# Reading a minibinder's interface with CheW, one change at a time

The target is CheW from Bacillaceae, a coupling protein in bacterial chemotaxis signalling. The site on it combines hydrophobic side chains on several strands with a long neighbouring loop and some charged residues at the edges. The binder is a helical miniprotein of 70 residues.

Target sequence: MEKNVVFRMRDEHFGVPIDQVQSIEKVTEFTKVPQAPNYIKGIVELRGEVTTVVDLRHLLDVGQTEHTSEARILIVQVEGLRIGLLVDEAKEVIDIDPNSVEQPPQMVGGVKKEYITGVAKHDDRLLILVHLKKVLDVEQIEEVREAVEA

Starting binder: QRRFLAQNLTPEQLRFLRLILRLMFGVDDEAFDNFDADEFGRENGMSEEELQDFFRWIQRTFDRLLPRRQ

Co-folded model of the target and the binder:
């Protein structure tokens, strides 16, 4: 059994291994970064540390809606950067049996986005399993690094 | 050919396919509404066998995880 954080983006539910999530924080006001790409919402200071907040809806290409008070920031470390992933809702931590996960078939052709690791069931819903540290590509990681240094 | 998916998948299986195509292959709603399986396979370098395996995986995964009730 492996523990996963369940989070929601629009009508879809996602799971991420808990060891990829450093913490889950409430949304506060962002300091905008001039000329940053639209997916970079801004920066915030959380517990004395600067965190760059990015919009996970943009990274997962799941559409745009206004966030509610249910929104949370999932804190991850990627390439030495502290990054906050803005999600629509952080729901619960559940145990997932790795043997119950349906993995996509291996394909020689290019899977354009490689952060999907499988599909499982939770509460009569499909749960899309993701590797959060892979949702940013090399170029996006550099854009986040530049935003912190500005 | 374009209608193969609608004739062989339930509406719920089609919604699952749409989500997977978006998340794994970047297929947006307009591309999905005009979806052509052979074109999709060619654009992504998939053999005929890989393409069939992908659609079987969609059906099997949905049916196994969310089986229909009577």
């Amino acid at each position: 059994m492996e523990k996963n954080v369940v989070f929601r983006m629009r009508d879809e539910h996602f799971g991420v291994p808990i060891d990829q999530v450093q913490s889950i924080e409430k949304v506060t006001e962002f300091t905008k970064v001039p000329q940053a790409p639209n997916y970079i919402k801004g920066i915030v200071e959380l517990r004395g540390e600067v965190t760059t907040v990015v919009d996970l809806r943009h990274l997962l290409d799941v559409g745009q809606t206004e966030h509610t008070s249910e929104a949370r920031i999932l804190i991850v470390q990627v390439e030495g950067l502290r990054i906050g992933l803005l999600v629509d809702e952080a729901k619960e931590v559940i145990d997932i049996d790795p043997n119950s996960v349906e993995q996509p078939p291996q394909m020689v052709g290019g899977v354009k986005k490689e952060y999907i690791t499988g599909v499982a069931k939770h509460d009569d819903r499909l749960l899309i399993l993701v590797h959060l540290k892979k949702v940013l590509d090399v170029e996006q990681i550099e854009e986040v690094r530049e935003a912190v240094e500005a | 050919q374009r209608r193969f998916l609608a004739q062989n998948l339930t509406p719920e299986q089609l919604r699952f396919l749409r989500l997977i195509l978006r998340l794994m292959f970047g297929v947006d709603d307009e591309a999905f509404d005009n979806f052509d399986a052979d074109e999709f396979g060619r654009e992504n370098g998939m053999s005929e066998e890989e393409l069939q395996d992908f659609f079987r995986w969609i059906q099997r995964t949905f049916d196994r995880l969310l089986p229909r009730r009577q």

All structures here are predictions, and every effect on binding is computed from them rather than measured. Each step changes the parent sequence, meaning the best-ranked design so far, and is compared with it.

## Helix 1 and the long target loop

Step 1 is F25W. The binder's F25, at the end of helix 1, rests against M107 and V111 in the target's long loop. The change ranks better and is carried forward. Tryptophan keeps the same partners, so its broader ring may simply cover them more fully. Elsewhere, binder F54 picks up target P105, while binder M24 loses target P104.

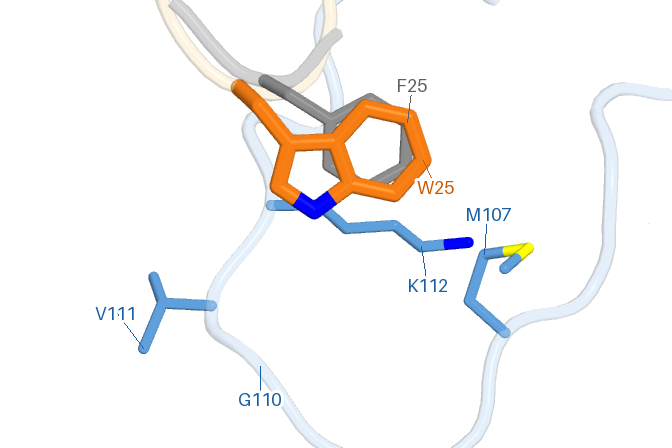
F25W beside target M107, V111 and K112, with the old side chain in gray, the new one in orange and target residues in blue. These views use one predicted model apiece and draw its polar contacts as dashes; the text follows the consensus of the predictions, so the two can differ.

Step 2 combines R22E and E50K. In helix 1, R22 lies against target D61 and V62 and hydrogen-bonds to the D61 backbone. In helix 4, E50 touches target V108. The pair is a predicted loss and is dropped. E22 keeps only its contact with D61, and K50 just grazes target M107. Putting an acid beside an aspartate is a plausible cost, though either charge reversal could be responsible.

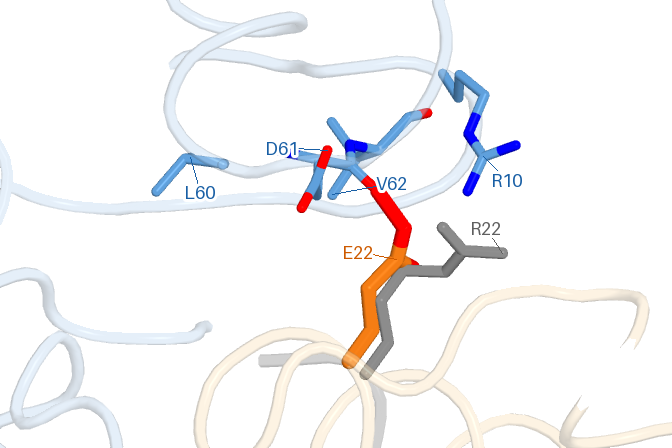
R22E near target L60, D61 and V62.

Step 3 makes M24Y and F54L. M24 touches target P105 and I116 and has a backbone hydrogen bond with K113, while F54, in helix 4, covers target P105 and M107. This version ranks worse, so the parent sequence stays. Y24 keeps I116 and the backbone bond and reaches target P104, K112 and E114, but neither new residue touches P105. A rigid ring at 24 or a smaller side chain at 54 may fit the loop less well.

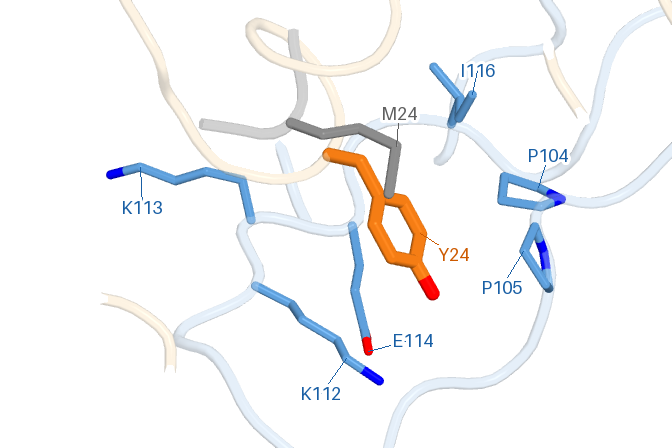
M24Y among target P104, P105, K112, K113, E114 and I116.

## The end of helix 4 and the binder's N-terminus

Step 4 brings in L14R and L65F. The binder's L14, in helix 1, has no lasting contact with CheW. L65, at the end of helix 4, sits on target E102, V119, A120, K121 and L126. The result is a predicted gain, and both changes join the parent sequence. R14 also stays off the target, while F65 keeps the leucine's partners and adds a backbone hydrogen bond to K121. Binder E50 now bonds to the backbone of target V108 too. A flat ring probably suits the patch around V119 and L126, although a contribution from R14 cannot be excluded.

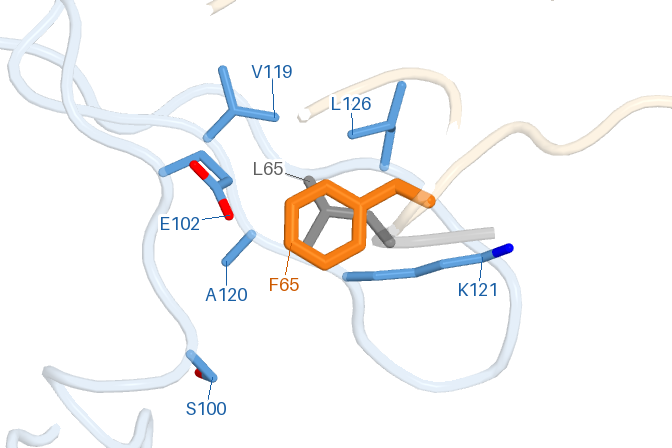
L65F against target E102, V119, A120, K121 and L126.

Step 5 tries L5R and Q7E in the binder's N-terminal loop, where neither original residue has a steady target partner. The ranking hardly moves, and neither change is kept. The new charges also stay clear of CheW, which probably explains the indifference despite some shuffling of contacts along helix 4.

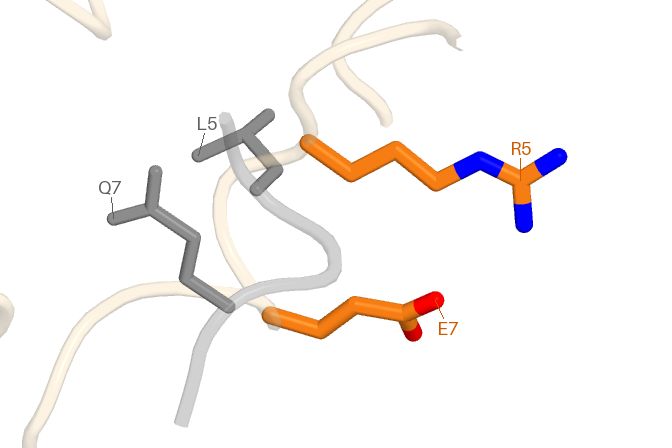
L5R and Q7E, with no target residue near enough to draw.

Step 6 is Q1H, at the very tip of the binder, where the glutamine is away from the interface. It ranks about level and is set aside. Histidine finds no partner either.

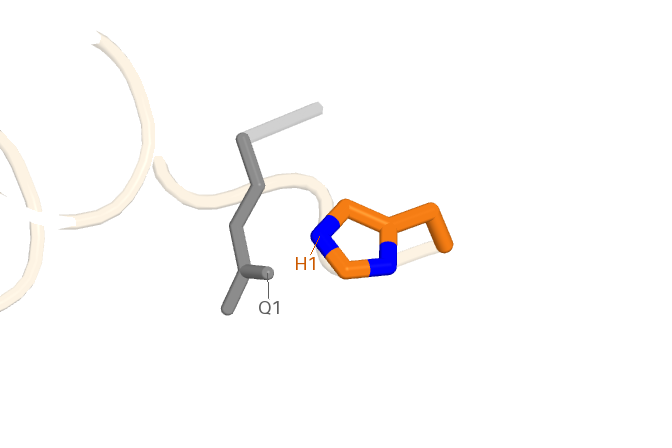
Q1H, with the old binder overlaid on the new pose and no target residue close enough to show.

## Helix 1 and helix 4 over the target's strands

Step 7 pairs L23K with F65L. L23, in helix 1, nestles against target L60 and I116, and F65 occupies the patch around target V119 and L126. The pair ranks far worse and is discarded. K23 hydrogen-bonds to the L60 backbone and touches target D61 and Y115, but gives up I116, as does binder M24. L65 keeps all the phenylalanine's contacts. That makes a charge at the hydrophobic position 23 the likelier main cost, though the reversal at 65 may add to it.

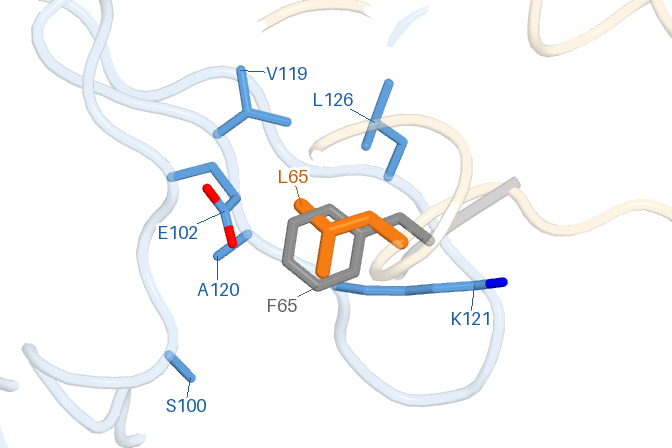
F65L at target E102, V119, A120, K121 and L126.

Step 8 introduces I20M and G26Q. I20, in helix 1, only brushes target I116, V119 and I128, and G26, just past that helix, skims target K113. No real difference is predicted, and the parent sequence stands. M20 settles onto I116 and I128, and Q26 onto K113, while binder D53, W57 and R60 each lose a contact. New packing in one place may be offset in another.

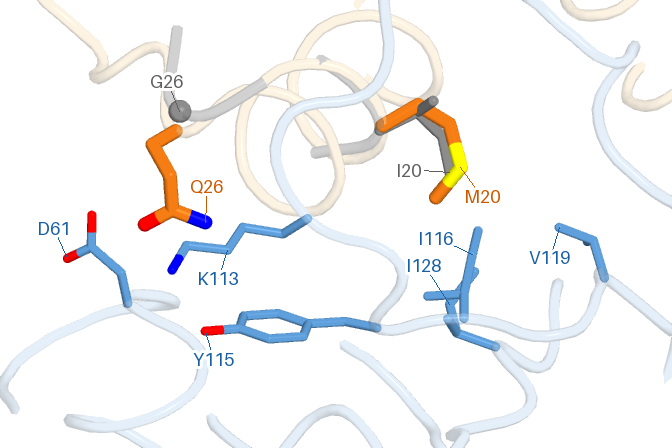
I20M and G26Q with target K113, I116, V119 and I128 nearby.

Step 9 makes L19F and E50A. L19, in helix 1, touches target E12 and I128. E50 lies against target M107 and hydrogen-bonds to the backbone of V108 and G109. Together the changes are expected to hurt, and they are not kept. F19 holds I128 and trades E12 for target F14 and V62, while A50 loses touch with CheW. Alanine cannot accept the glutamate's side-chain hydrogen bonds, which is one likely cost. The larger ring at 19 may also nudge helix 1, since binder M24 slips off target P104 and I116.

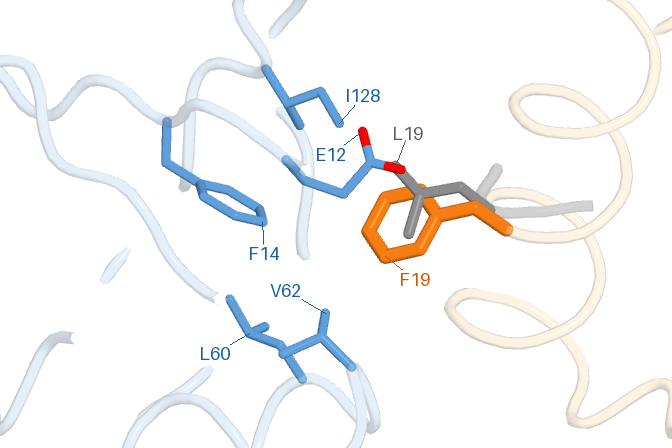
L19F among target E12, F14, V62 and I128.

## The binder's contacts along the long loop

Step 10 is A6I with W25F. A6, in the N-terminal loop, has no stable target contact, and W25 touches target M107, V111 and K112. This combination ranks better and becomes the parent sequence. I6 remains off the interface, and F25 keeps M107 and V111 but not K112. Binder L23 gains a backbone hydrogen bond to target Y115, and binder T61 reaches target V119.

The contacts do not clearly explain why undoing step 1 comes with a predicted gain. I6 could act indirectly, or the preferred ring could depend on the rest of the binder.

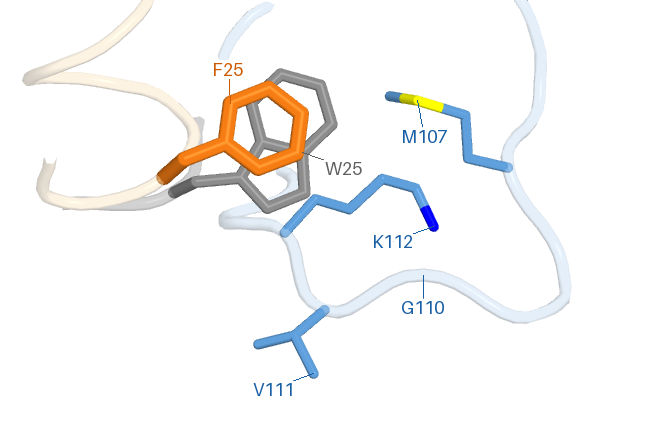
W25F next to target M107, V111 and K112.

Step 11 combines L23T and F54V. L23 now touches target F14, L60 and I116 and has its backbone bond to Y115, while F54 leans on target M107. The predicted loss is large, and both changes are dropped. V54 still reaches M107, but T23 is left with only glancing contacts and no bond to Y115. Together with step 7, this suggests that position 23 needs a nonpolar side chain with leucine's reach. Both replacements are also β-branched, which helices tend to disfavor.

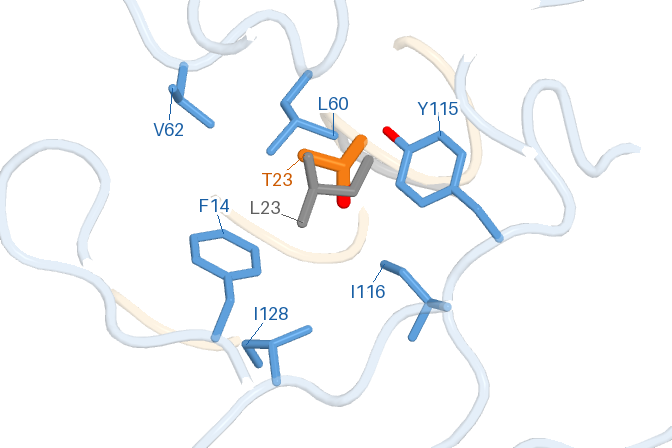
L23T facing target F14, L60, Y115 and I116.

## The binder's outer loops and helix 3

Step 12 revisits Q1H and Q7E, this time together. Neither glutamine engages CheW. The design ranks essentially the same and is not adopted. Both replacements remain out of contact, consistent with steps 5 and 6.

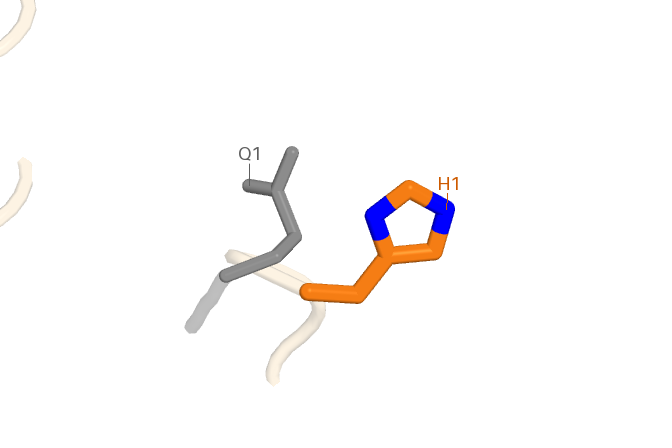
Q1H, with no target residue within drawing range.

Step 13 makes N44D and L66A. N44, in helix 3, lightly touches target G109 and G110, and L66, just beyond helix 4, rests on target L126. The pair is expected to hurt badly, so the parent sequence is retained. D44 keeps the same faint contacts, whereas A66 no longer reaches the target. Lost hydrophobic cover over L126 is the more obvious explanation, but the new charge at 44 could also matter.

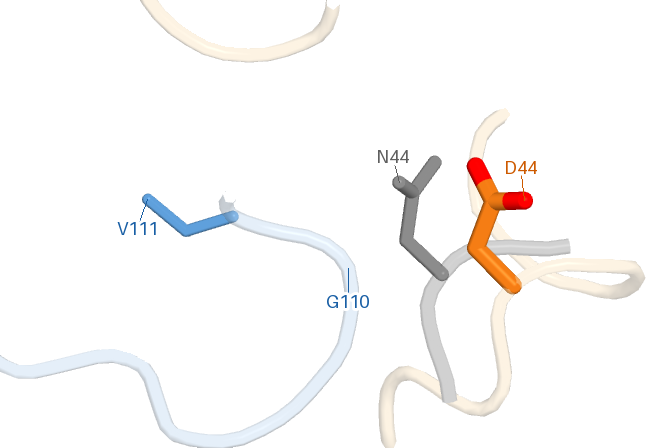
N44D near target G110 and V111.

## Helix 4 and the edges of the site

Step 14 pairs E50G with F65E. E50 hydrogen-bonds to the backbone of target V108 and G109, and F65 spans target E102, V119, A120, K121 and L126. The design ranks far worse and is left behind. G50 loses those bonds and may loosen the helix. E65 keeps L126 and K121, including the backbone bond, but lets go of E102, V119 and A120. A carboxylate is probably a poor match for a largely nonpolar patch with a glutamate beside it, and both ends of helix 4 plausibly suffer.

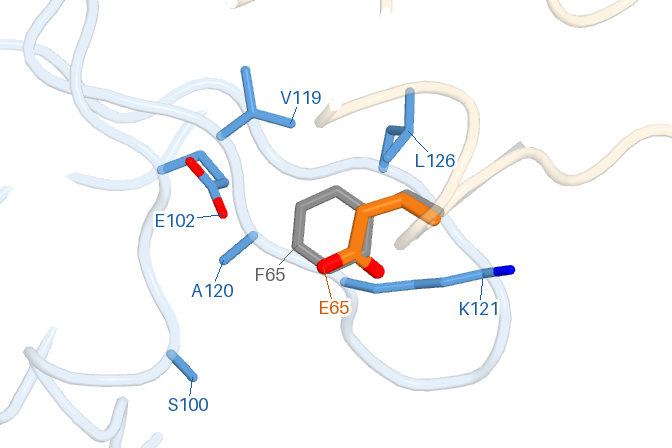
F65E by target E102, V119, K121 and L126.

Step 15 tries D53S and F65N. D53, in helix 4, touches target P105, and F65 sits as before. The outcome is a predicted loss, and neither change is carried on. S53 still meets P105, while N65 gives up the same target residues that E65 did. The backbone bond to K121 survives again, which suggests that side-chain packing matters here and that bond alone is not enough.

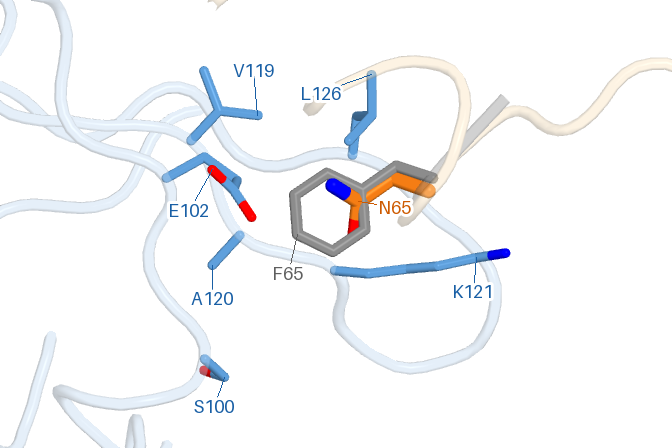
F65N with target V119, A120, K121 and L126.

Step 16 is N44F alone, replacing the asparagine that skirts target G109 and G110. The ranking is effectively unchanged, and N44 stays. The ring does lie against G110, but an exposed glycine probably offers it little surface to bury.

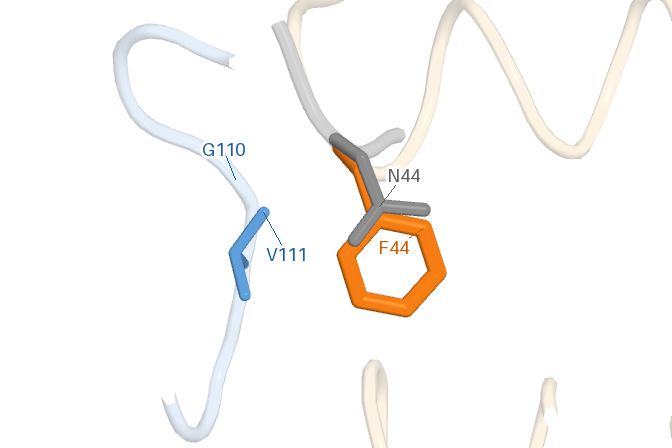
N44F alongside target G110 and V111.

Step 17 combines L19R and F65W. L19 touches target E12 and I128, and F65 covers its patch around target V119 and L126. The pair ranks worse and is not taken up. R19 keeps both partners and forms a salt bridge with E12. W65 retains K121 and L126 but shifts to target S100, leaving E102, V119 and A120. Tryptophan may be too bulky to sit as phenylalanine does, or arginine may be costly beside the nonpolar I128. Either way, the new salt bridge does not put the pair ahead.

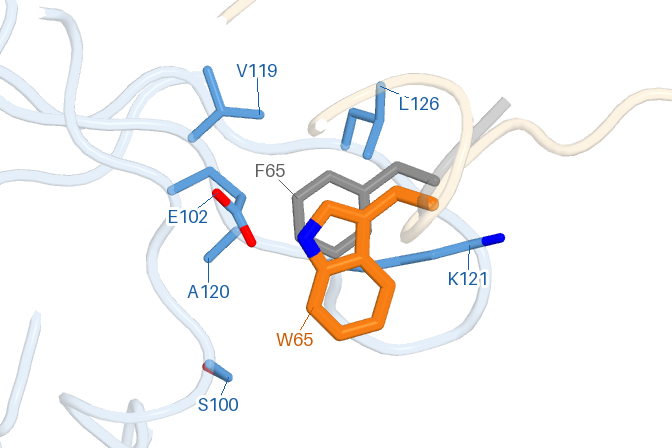
F65W among target S100, E102, V119, K121 and L126.

## The whole interface

The best design overall comes from step 10. It differs from the start by A6I, L14R and L65F, with position 25 back at phenylalanine. It ranks far better than the starting binder, and its interface is predicted with confidence.

Final binder: QRRFLIQNLTPEQRRFLRLILRLMFGVDDEAFDNFDADEFGRENGMSEEELQDFFRWIQRTFDRFLPRRQ

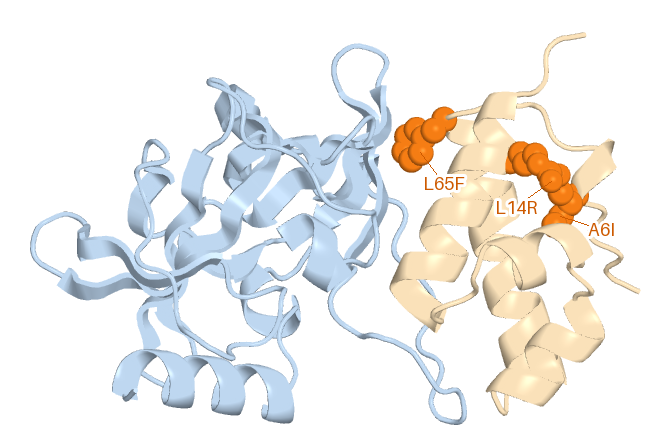
The final complex, with the target in pale blue, the binder in pale orange and the side chains that differ from the start as orange spheres.

The predictions favor a hydrophobic face built from helices 1 and 4, though most of the evidence comes from paired changes. On helix 1, binder F16 and L19 cover target V119, L126 and I128, and L23 fills the space by target F14, L60 and I116. Binder M24 also meets I116 and bonds to the K113 backbone. Position 25 suits an aromatic ring against target M107 and V111, with no settled preference between phenylalanine and tryptophan.

On helix 4, the favored designs keep binder F54 on target M107 and W57 along target E102 to P105. Phenylalanine looks the best fit tried at 65, with L66 beside it on target L126. Polar contacts frame this core: binder E50 bonds to the backbone of target V108 and G109, and binder R60 and R64 form salt bridges with target E102.

The predictions argue against polar or charged side chains at binder positions 23 and 65, tryptophan at 65, trimming 54 or 66, and giving up the glutamate at 50. Extra contacts at the rim are not reliably rewarded, and the changes tried at positions 1, 5 and 7 make little computed difference.